The target is a BON domain-containing protein from the Terrabacteria group.

Target sequence: MNTRPSQQPPGHYELRIEGHLSEHWSTWFDGLTLTHADDGTTILRGPVTDQAQLHGLIARIRDLGATLLSVNVSDADS

Starting antibody Fv, numbered sequentially along each chain: VH: QITLKESGPTLVKPTQTLTLTCTVSGFSLDDIVLHWIRQPPGKALEWLGVIRPVLGNAYNAAFMSRLTITKDNSKNQVVLTMNNMDPVDTATYYCARLGIYDPDRFYWGQGTLVTVSS VL: DIQMTQSPSSLSASVGDRVTITCKASQDILFSLAWYQQKPGKAPKLLIYDASNRATGVPDRFSGSGYGTDFTFTISSLQPEDIATYFCQQLIRNPNTFGQGTKLEIK

Predicted starting complex, target first:
Amino acid sequence: MNTRPSQQPPGHYELRIEGHLSEHWSTWFDGLTLTHADDGTTILRGPVTDQAQLHGLIARIRDLGATLLSVNVSDADS
Amino acid sequence: QITLKESGPTLVKPTQTLTLTCTVSGFSLDDIVLHWIRQPPGKALEWLGVIRPVLGNAYNAAFMSRLTITKDNSKNQVVLTMNNMDPVDTATYYCARLGIYDPDRFYWGQGTLVTVSS
Amino acid sequence: DIQMTQSPSSLSASVGDRVTITCKASQDILFSLAWYQQKPGKAPKLLIYDASNRATGVPDRFSGSGYGTDFTFTISSLQPEDIATYFCQQLIRNPNTFGQGTKLEIK
Repeated sequence: MNTRPSQQPPGHYELRIEGHLSEHWSTWFDGLTLTHADDGTTILRGPVTDQAQLHGLIARIRDLGATLLSVNVSDADS
Repeated sequence: QITLKESGPTLVKPTQTLTLTCTVSGFSLDDIVLHWIRQPPGKALEWLGVIRPVLGNAYNAAFMSRLTITKDNSKNQVVLTMNNMDPVDTATYYCARLGIYDPDRFYWGQGTLVTVSS
Repeated sequence: DIQMTQSPSSLSASVGDRVTITCKASQDILFSLAWYQQKPGKAPKLLIYDASNRATGVPDRFSGSGYGTDFTFTISSLQPEDIATYFCQQLIRNPNTFGQGTKLEIK
């Protein structure tokens, strides 16, 4: 895991989960973009405005019964 | 009112297949994320697996060769099937909902003790 | 799998004492840790979720803290009804894994 609660949104985040999650779940994750990777993971990407939103996204991954592999701050231009 | 209740046999002989049901009230089975967890007498809880709407079921690798979780929408039940039972599988078996759609709500069934003995 | 190492395994304290129990995860689990109370013959009861949030109806004497790998559970002033086994659970990865538990007794 590459981030902590004390790190400061706002920013562009990447949350990687194990498994392929259908793109229609994007609205459940605050409109983050879902991309399937060749290694069998899903990457959720997008802007995160505050700590409460970040914690909510992580909690929703738990609620789905998924494994969270990493959380990173990404470059919005990449 | 949210409830989960485990039911099934309390005594199973070695090599037999265990079938347990978790009867669900107050939730839709269409979107259910439901975990099966067991506790051998006097020991730590062990996670068995999860049924979930999209990612496919996940199972603990230690049990996955003999464990299946399915659902029966007509009966509002989630079903645990565990083959080739052994005395070391004696435990209290729980179904649990761990916070989906309502992060303040972790719901555990009351548990059912399954004894495996010859 | 992520191993949860809980300490102590048992603890004896007096009413009114401050009680502290720890869990250490073998890998970073962020804040995805729950604390439970379990009394004999009963299902676990959630006390703390996401490391530090009290579940609805849980008294203020129960608290949790931590992030990453090191987590602490505290009862600020022990009450007679707090006799139970307490344990943690990590929820970041499948399989979810549990601490071995701390049996709490009143002197």

All structures and binding outcomes here are computed predictions, and none has been measured in an assay.

Design 1, heavy-chain Y101F+F106S with light-chain S32R, comes out far behind the starting antibody in the prediction. In that parent, heavy-chain Y101 lies against target W28, heavy-chain F106 rests on target R62, and light-chain S32 grazes target I58. The variant cannot be placed reliably on the target. Losing the ring beside R62 while adding a positive charge nearby may be responsible, but the changes are not separated.

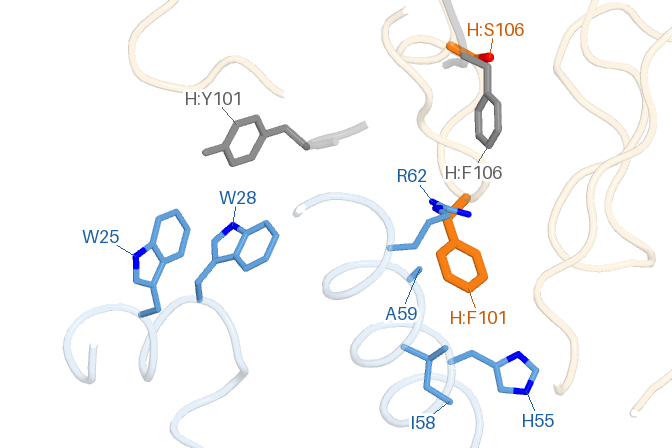
Heavy-chain Y101F+F106S is overlaid on the parent's pose near target W28 and R62, with old side chains gray, new ones orange and target residues blue. These views use one predicted model apiece and draw its polar contacts as dashes; a bond that most other predictions lack is treated as absent in the text.

Design 2 combines heavy-chain Y101Q with light-chain L91D+I92V and is predicted to be about level with the parent, which is retained. Light-chain D91 keeps the packing on target R62 and adds a salt bridge to it, while light-chain V92 preserves both the packing and the backbone hydrogen bond with target L68. Heavy-chain Q101, however, gives up target W28, and heavy-chain V54 leaves target L21. The gain and losses may offset each other.

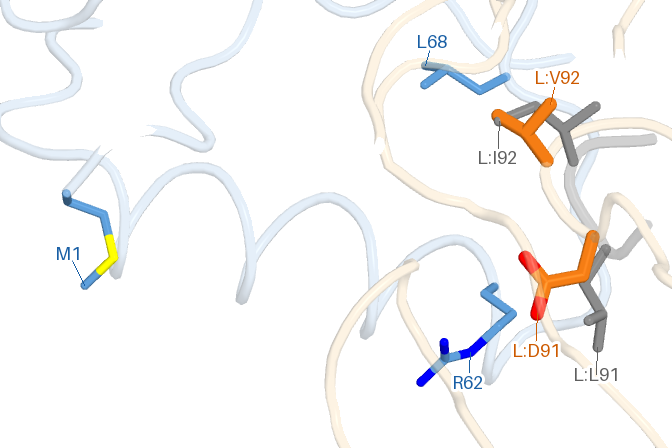
Light-chain L91D+I92V is shown with target R62 and L68.

For design 3, heavy-chain I100S+P103Y with light-chain I92L, the prediction hardly moves, and the parent stays. Heavy-chain S100 gains a hydrogen bond from its backbone to target D63, and heavy-chain Y103 reaches target A59. Light-chain L92 engages target L68 as isoleucine does. Elsewhere, light-chain R93 picks up target L69 and heavy-chain L55 loses target L21. The contacts do not explain why the additions bring no net benefit.

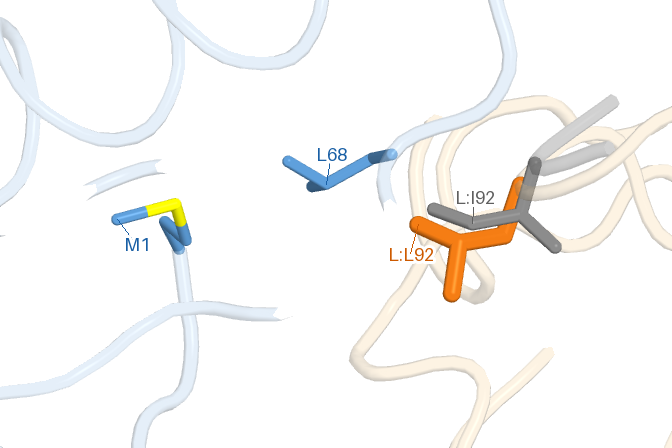
Light-chain I92L is shown with target M1 and L68.

Design 4, heavy-chain L55A alone, falls behind in the prediction and is dropped. The parent's leucine, in CDR-H2, spans target loop residues G19, H20, L21 and A66. Alanine is too short to keep that packing. Its backbone forms a hydrogen bond with that of H20, and the backbone of heavy-chain I100 bonds to target D63, but these apparently cannot replace the buried nonpolar surface.

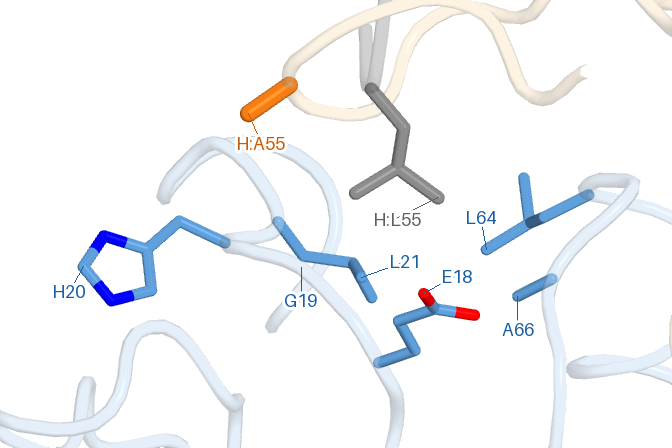
Heavy-chain L55A is shown among target G19, H20, L21 and A66.

Design 5, heavy-chain I100T with light-chain N94V, comes out ahead in the prediction and becomes the parent. In CDR-H3, heavy-chain T100 replaces a glancing contact with a hydrogen bond from its backbone to target D63. In CDR-L3, light-chain V94 gives up asparagine's bond to the backbone of target G65 but keeps its own backbone bond to target T67. Heavy-chain V54 and L55 lose their packing on target L21, as does heavy-chain Y101 on target W28. Given these losses, the contacts explain the gain poorly, and neither change can be credited alone.

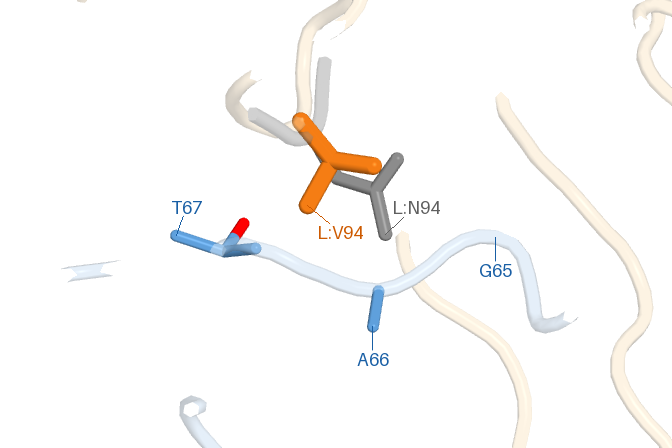
Light-chain N94V is shown beside target G65, A66 and T67.

With heavy-chain L98G+G99K and light-chain D28F, design 6 lands far behind in the prediction. In the parent, heavy-chain L98 and G99 sit at the edge of target R62, with G99 also near target D63, and light-chain D28 forms a salt bridge with target R4. No dependable pose emerges for the variant. Phenylalanine cannot make that bridge, and relocating a glycine may reshape CDR-H3 while lysine brings a like charge near R62.

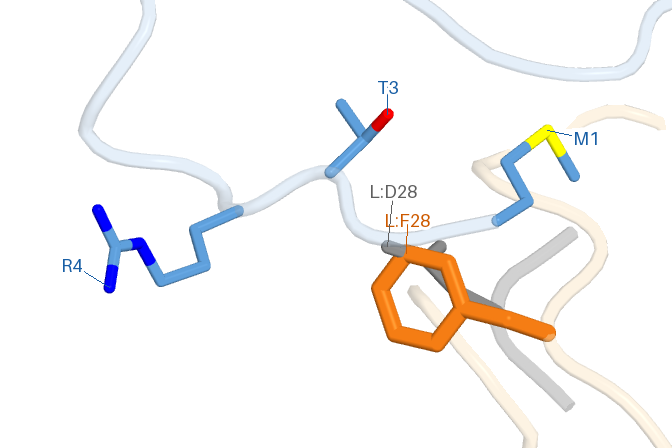
Light-chain D28F is shown with target M1, T3 and R4.

The prediction puts design 7, heavy-chain V33L+T100H with light-chain L30Y, far behind the parent. Before the changes, heavy-chain V33 packs against target L64, heavy-chain T100 bonds through its backbone to target D63, and light-chain L30 skims target Q7, I58, L68 and V71. All the replacements are larger, so crowding is plausible, but the variant's position is too uncertain to locate the cause.

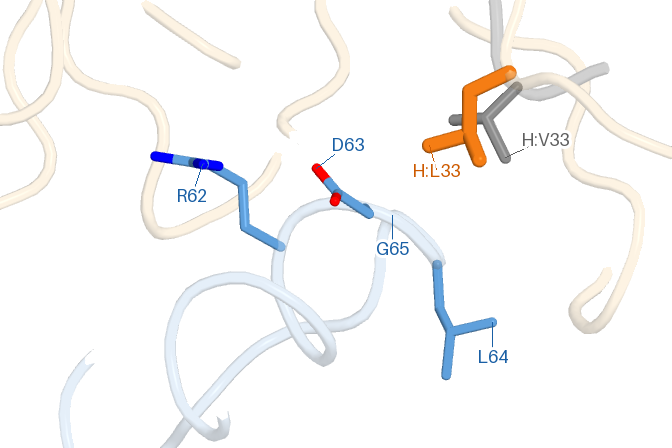
Heavy-chain V33L is shown next to target R62, D63, L64 and G65.

Design 8 carries only light-chain S32L and moves ahead in the prediction, becoming the parent. Serine at this CDR-L1 position only brushes target I58, whereas leucine settles against both I58 and R62, a turn apart on a target helix. Heavy-chain V54 also regains target L21, and light-chain Y67 reaches target N2. Leucine probably helps by covering the nonpolar surface formed by the isoleucine and the aliphatic stem of the arginine.

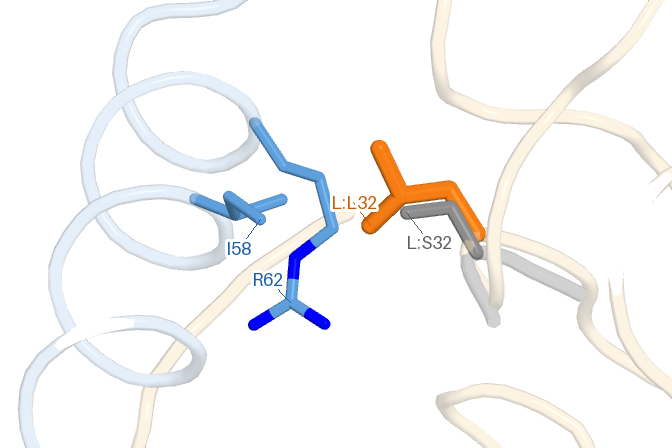
Light-chain S32L is shown with target I58 and R62.

Design 9, heavy-chain T100N, is about even with the parent in the prediction and is not carried forward. The backbone hydrogen bond to target D63 gives way to a marginal contact. That this costs so little suggests the bond is not essential in this parent.

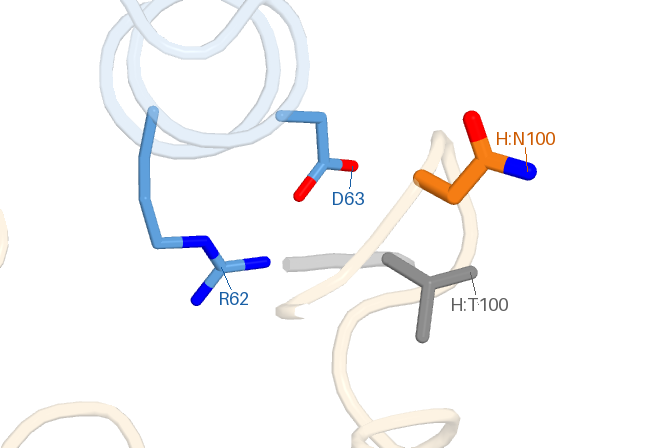
Heavy-chain T100N is shown beside target R62 and D63.

Heavy-chain Y101F, in design 10, also leaves the prediction essentially unchanged, so tyrosine stays. Phenylalanine lies against target W28 just as tyrosine does in the current parent, although light-chain Y67 slips off target N2. The hydroxyl appears dispensable, which hints that the other changes in design 1 account for its result.

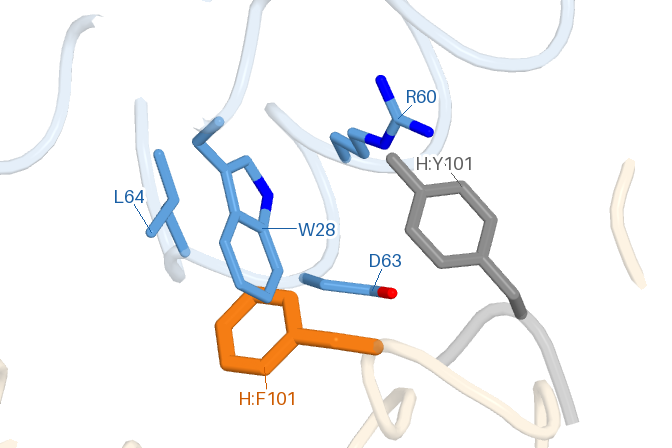
Heavy-chain Y101F is shown near target W28, D63 and L64, with the parent overlaid on the variant's pose.

Design 11, heavy-chain R52F+L98E+T100K, drops far behind in the prediction. In the parent, heavy-chain R52 rests on target G65 and hydrogen-bonds to its backbone, heavy-chain L98 is just within reach of target R62, and heavy-chain T100 bonds to target D63. The variant has no reliable placement. A phenylalanine side chain cannot supply the bond to G65, and the new CDR-H3 charges may be costly to bury, but their shares are unknown.

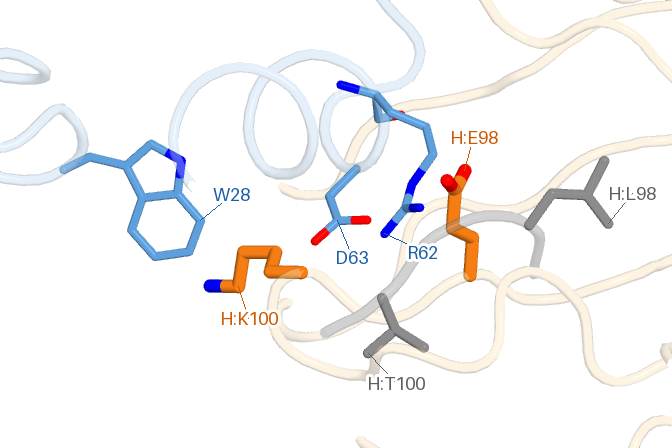
Heavy-chain L98E+T100K is overlaid on the parent's pose near target W28, R62 and D63.

Design 12, light-chain N53T+I92R+R93F, comes out ahead in the prediction, and all three changes pass into the new parent. Light-chain R92 retains the backbone pairing with target L68 and trades isoleucine's packing for hydrogen bonds to the backbone of target L68 and L69. A long hydrogen-bond donor is well suited to exposed loop carbonyls. Light-chain F93 takes over the packing on target T67, while light-chain position 53 makes no consistent contact before or after. Heavy-chain T100 also gains a hydrogen bond to target R62, and heavy-chain Y101 meets target D63. The CDR-L3 pair is the likelier source of the gain, though no change is isolated.

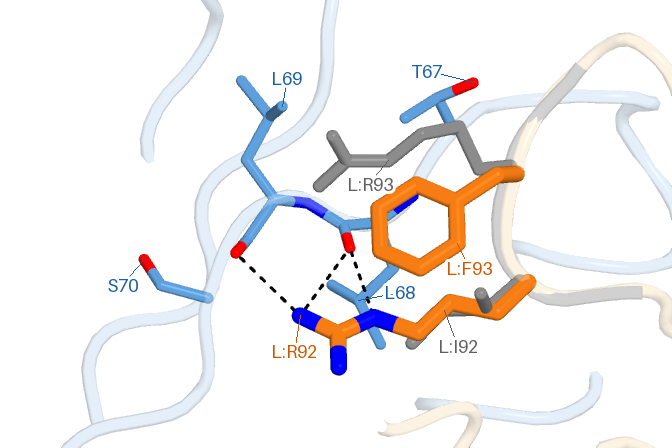
Light-chain I92R+R93F is shown along target T67, L68, L69 and S70.

Light-chain R92Y, the sole change in design 13, leaves it far behind in the prediction. The parent's arginine bonds to the backbone of target L68 and L69, whereas with tyrosine the complex cannot be modelled with confidence. Loss of the arginine's bonds is unlikely to be the whole reason, since isoleucine, valine and leucine all support a pose in earlier designs. The rigid, bulky ring may instead disturb the backbone pairing with L68.

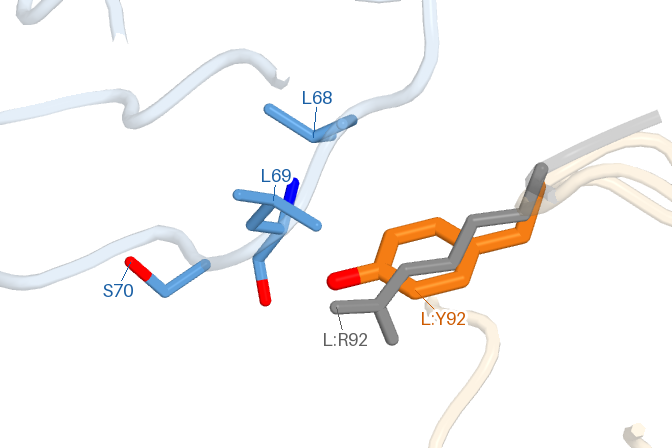
Light-chain R92Y is shown with target L68, L69 and S70.

Design 14 pairs heavy-chain G99M with light-chain L30Y and comes out behind in the prediction. Heavy-chain M99 presses on target D63, which glycine only approaches. Light-chain Y30 exchanges leucine's contact with target I58 for packing on target L68 and V71 and a hydrogen bond to the V71 backbone. Leaving I58, or losing glycine's conformational freedom, may outweigh the new contacts. Both designs containing L30Y fall behind, as do both that replace G99, but always in combination with other changes.

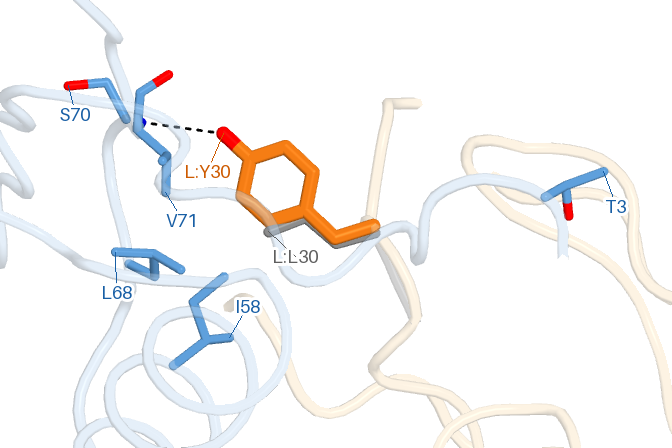
Light-chain L30Y is shown among target I58, L68 and V71.

In the prediction, design 15, heavy-chain V33T+L55F, trails far behind the parent. Heavy-chain T33 loses valine's packing on target L64, instead touching target G65 and hydrogen-bonding to the backbone of D63, L64 and G65. Heavy-chain F55 keeps target G19 and A66 but loses H20 and L21. As in design 4, added hydrogen bonds seem not to compensate for lost aliphatic packing, though either change could dominate.

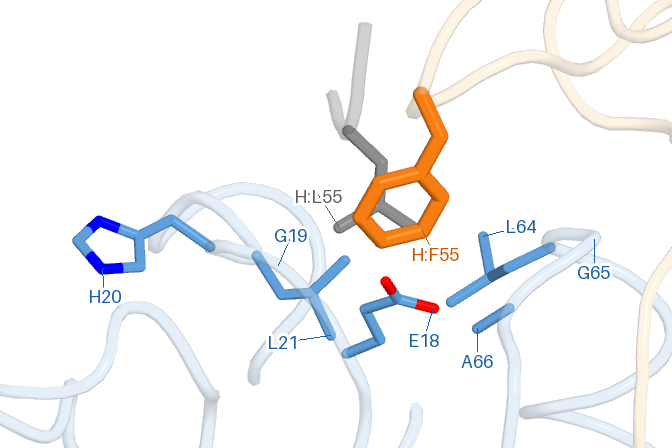
Heavy-chain L55F is shown with target G19, H20, L21 and A66.

The best design overall is design 12, which carries heavy-chain I100T and light-chain S32L+N53T+I92R+R93F+N94V. It comes out far ahead of the starting antibody in the prediction, and its interface is modelled with confidence.

Final sequence: VH: QITLKESGPTLVKPTQTLTLTCTVSGFSLDDIVLHWIRQPPGKALEWLGVIRPVLGNAYNAAFMSRLTITKDNSKNQVVLTMNNMDPVDTATYYCARLGTYDPDRFYWGQGTLVTVSS VL: DIQMTQSPSSLSASVGDRVTITCKASQDILFLLAWYQQKPGKAPKLLIYDASTRATGVPDRFSGSGYGTDFTFTISSLQPEDIATYFCQQLRFVPNTFGQGTKLEIK

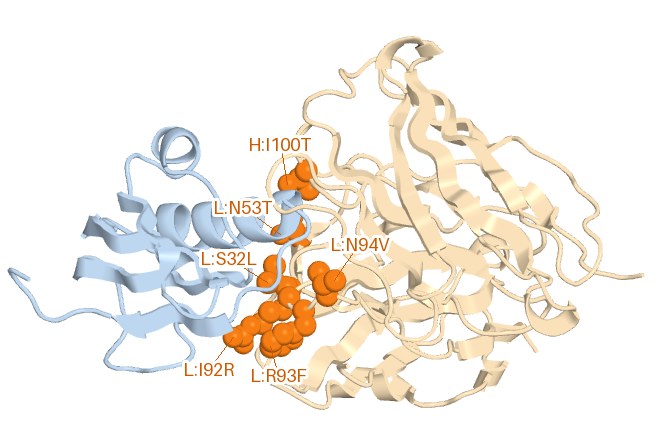
The whole final complex is shown with the target pale blue, the binder pale orange and the side chains that differ from the start as orange spheres.

The predictions favor a binder that covers the target's helical face at H55, I58 and R62 with nonpolar side chains, here light-chain L30, F31, L32 and L91, and meets the charge of R62 with an acid, light-chain D50. Leucine at light-chain 32 is the only gain traced to a single change. Along the target loop from G65 to L69, they favor hydrogen bonds involving the backbone, made by heavy-chain R52 and light-chain R92 and V94, with light-chain F93 resting on target T67. Light-chain position 92 accepts arginine or an aliphatic residue. The heavy chain supplies further aliphatic packing, with V33 on target L64, V54 on target L21 and W25, and L55 across target G19 to L21 and A66. Either tyrosine or phenylalanine at heavy-chain 101 serves against target W28, and heavy-chain 100 tolerates small polar residues.

The clearest things to avoid, according to the predictions, are tyrosine at light-chain 92 and shortening heavy-chain L55 to alanine. Combined changes also argue, less directly, against replacing heavy-chain V33, R52, L98, G99 or F106, and against phenylalanine at heavy-chain 55, aromatic rings at light-chain 28 and 30, and arginine at light-chain 32.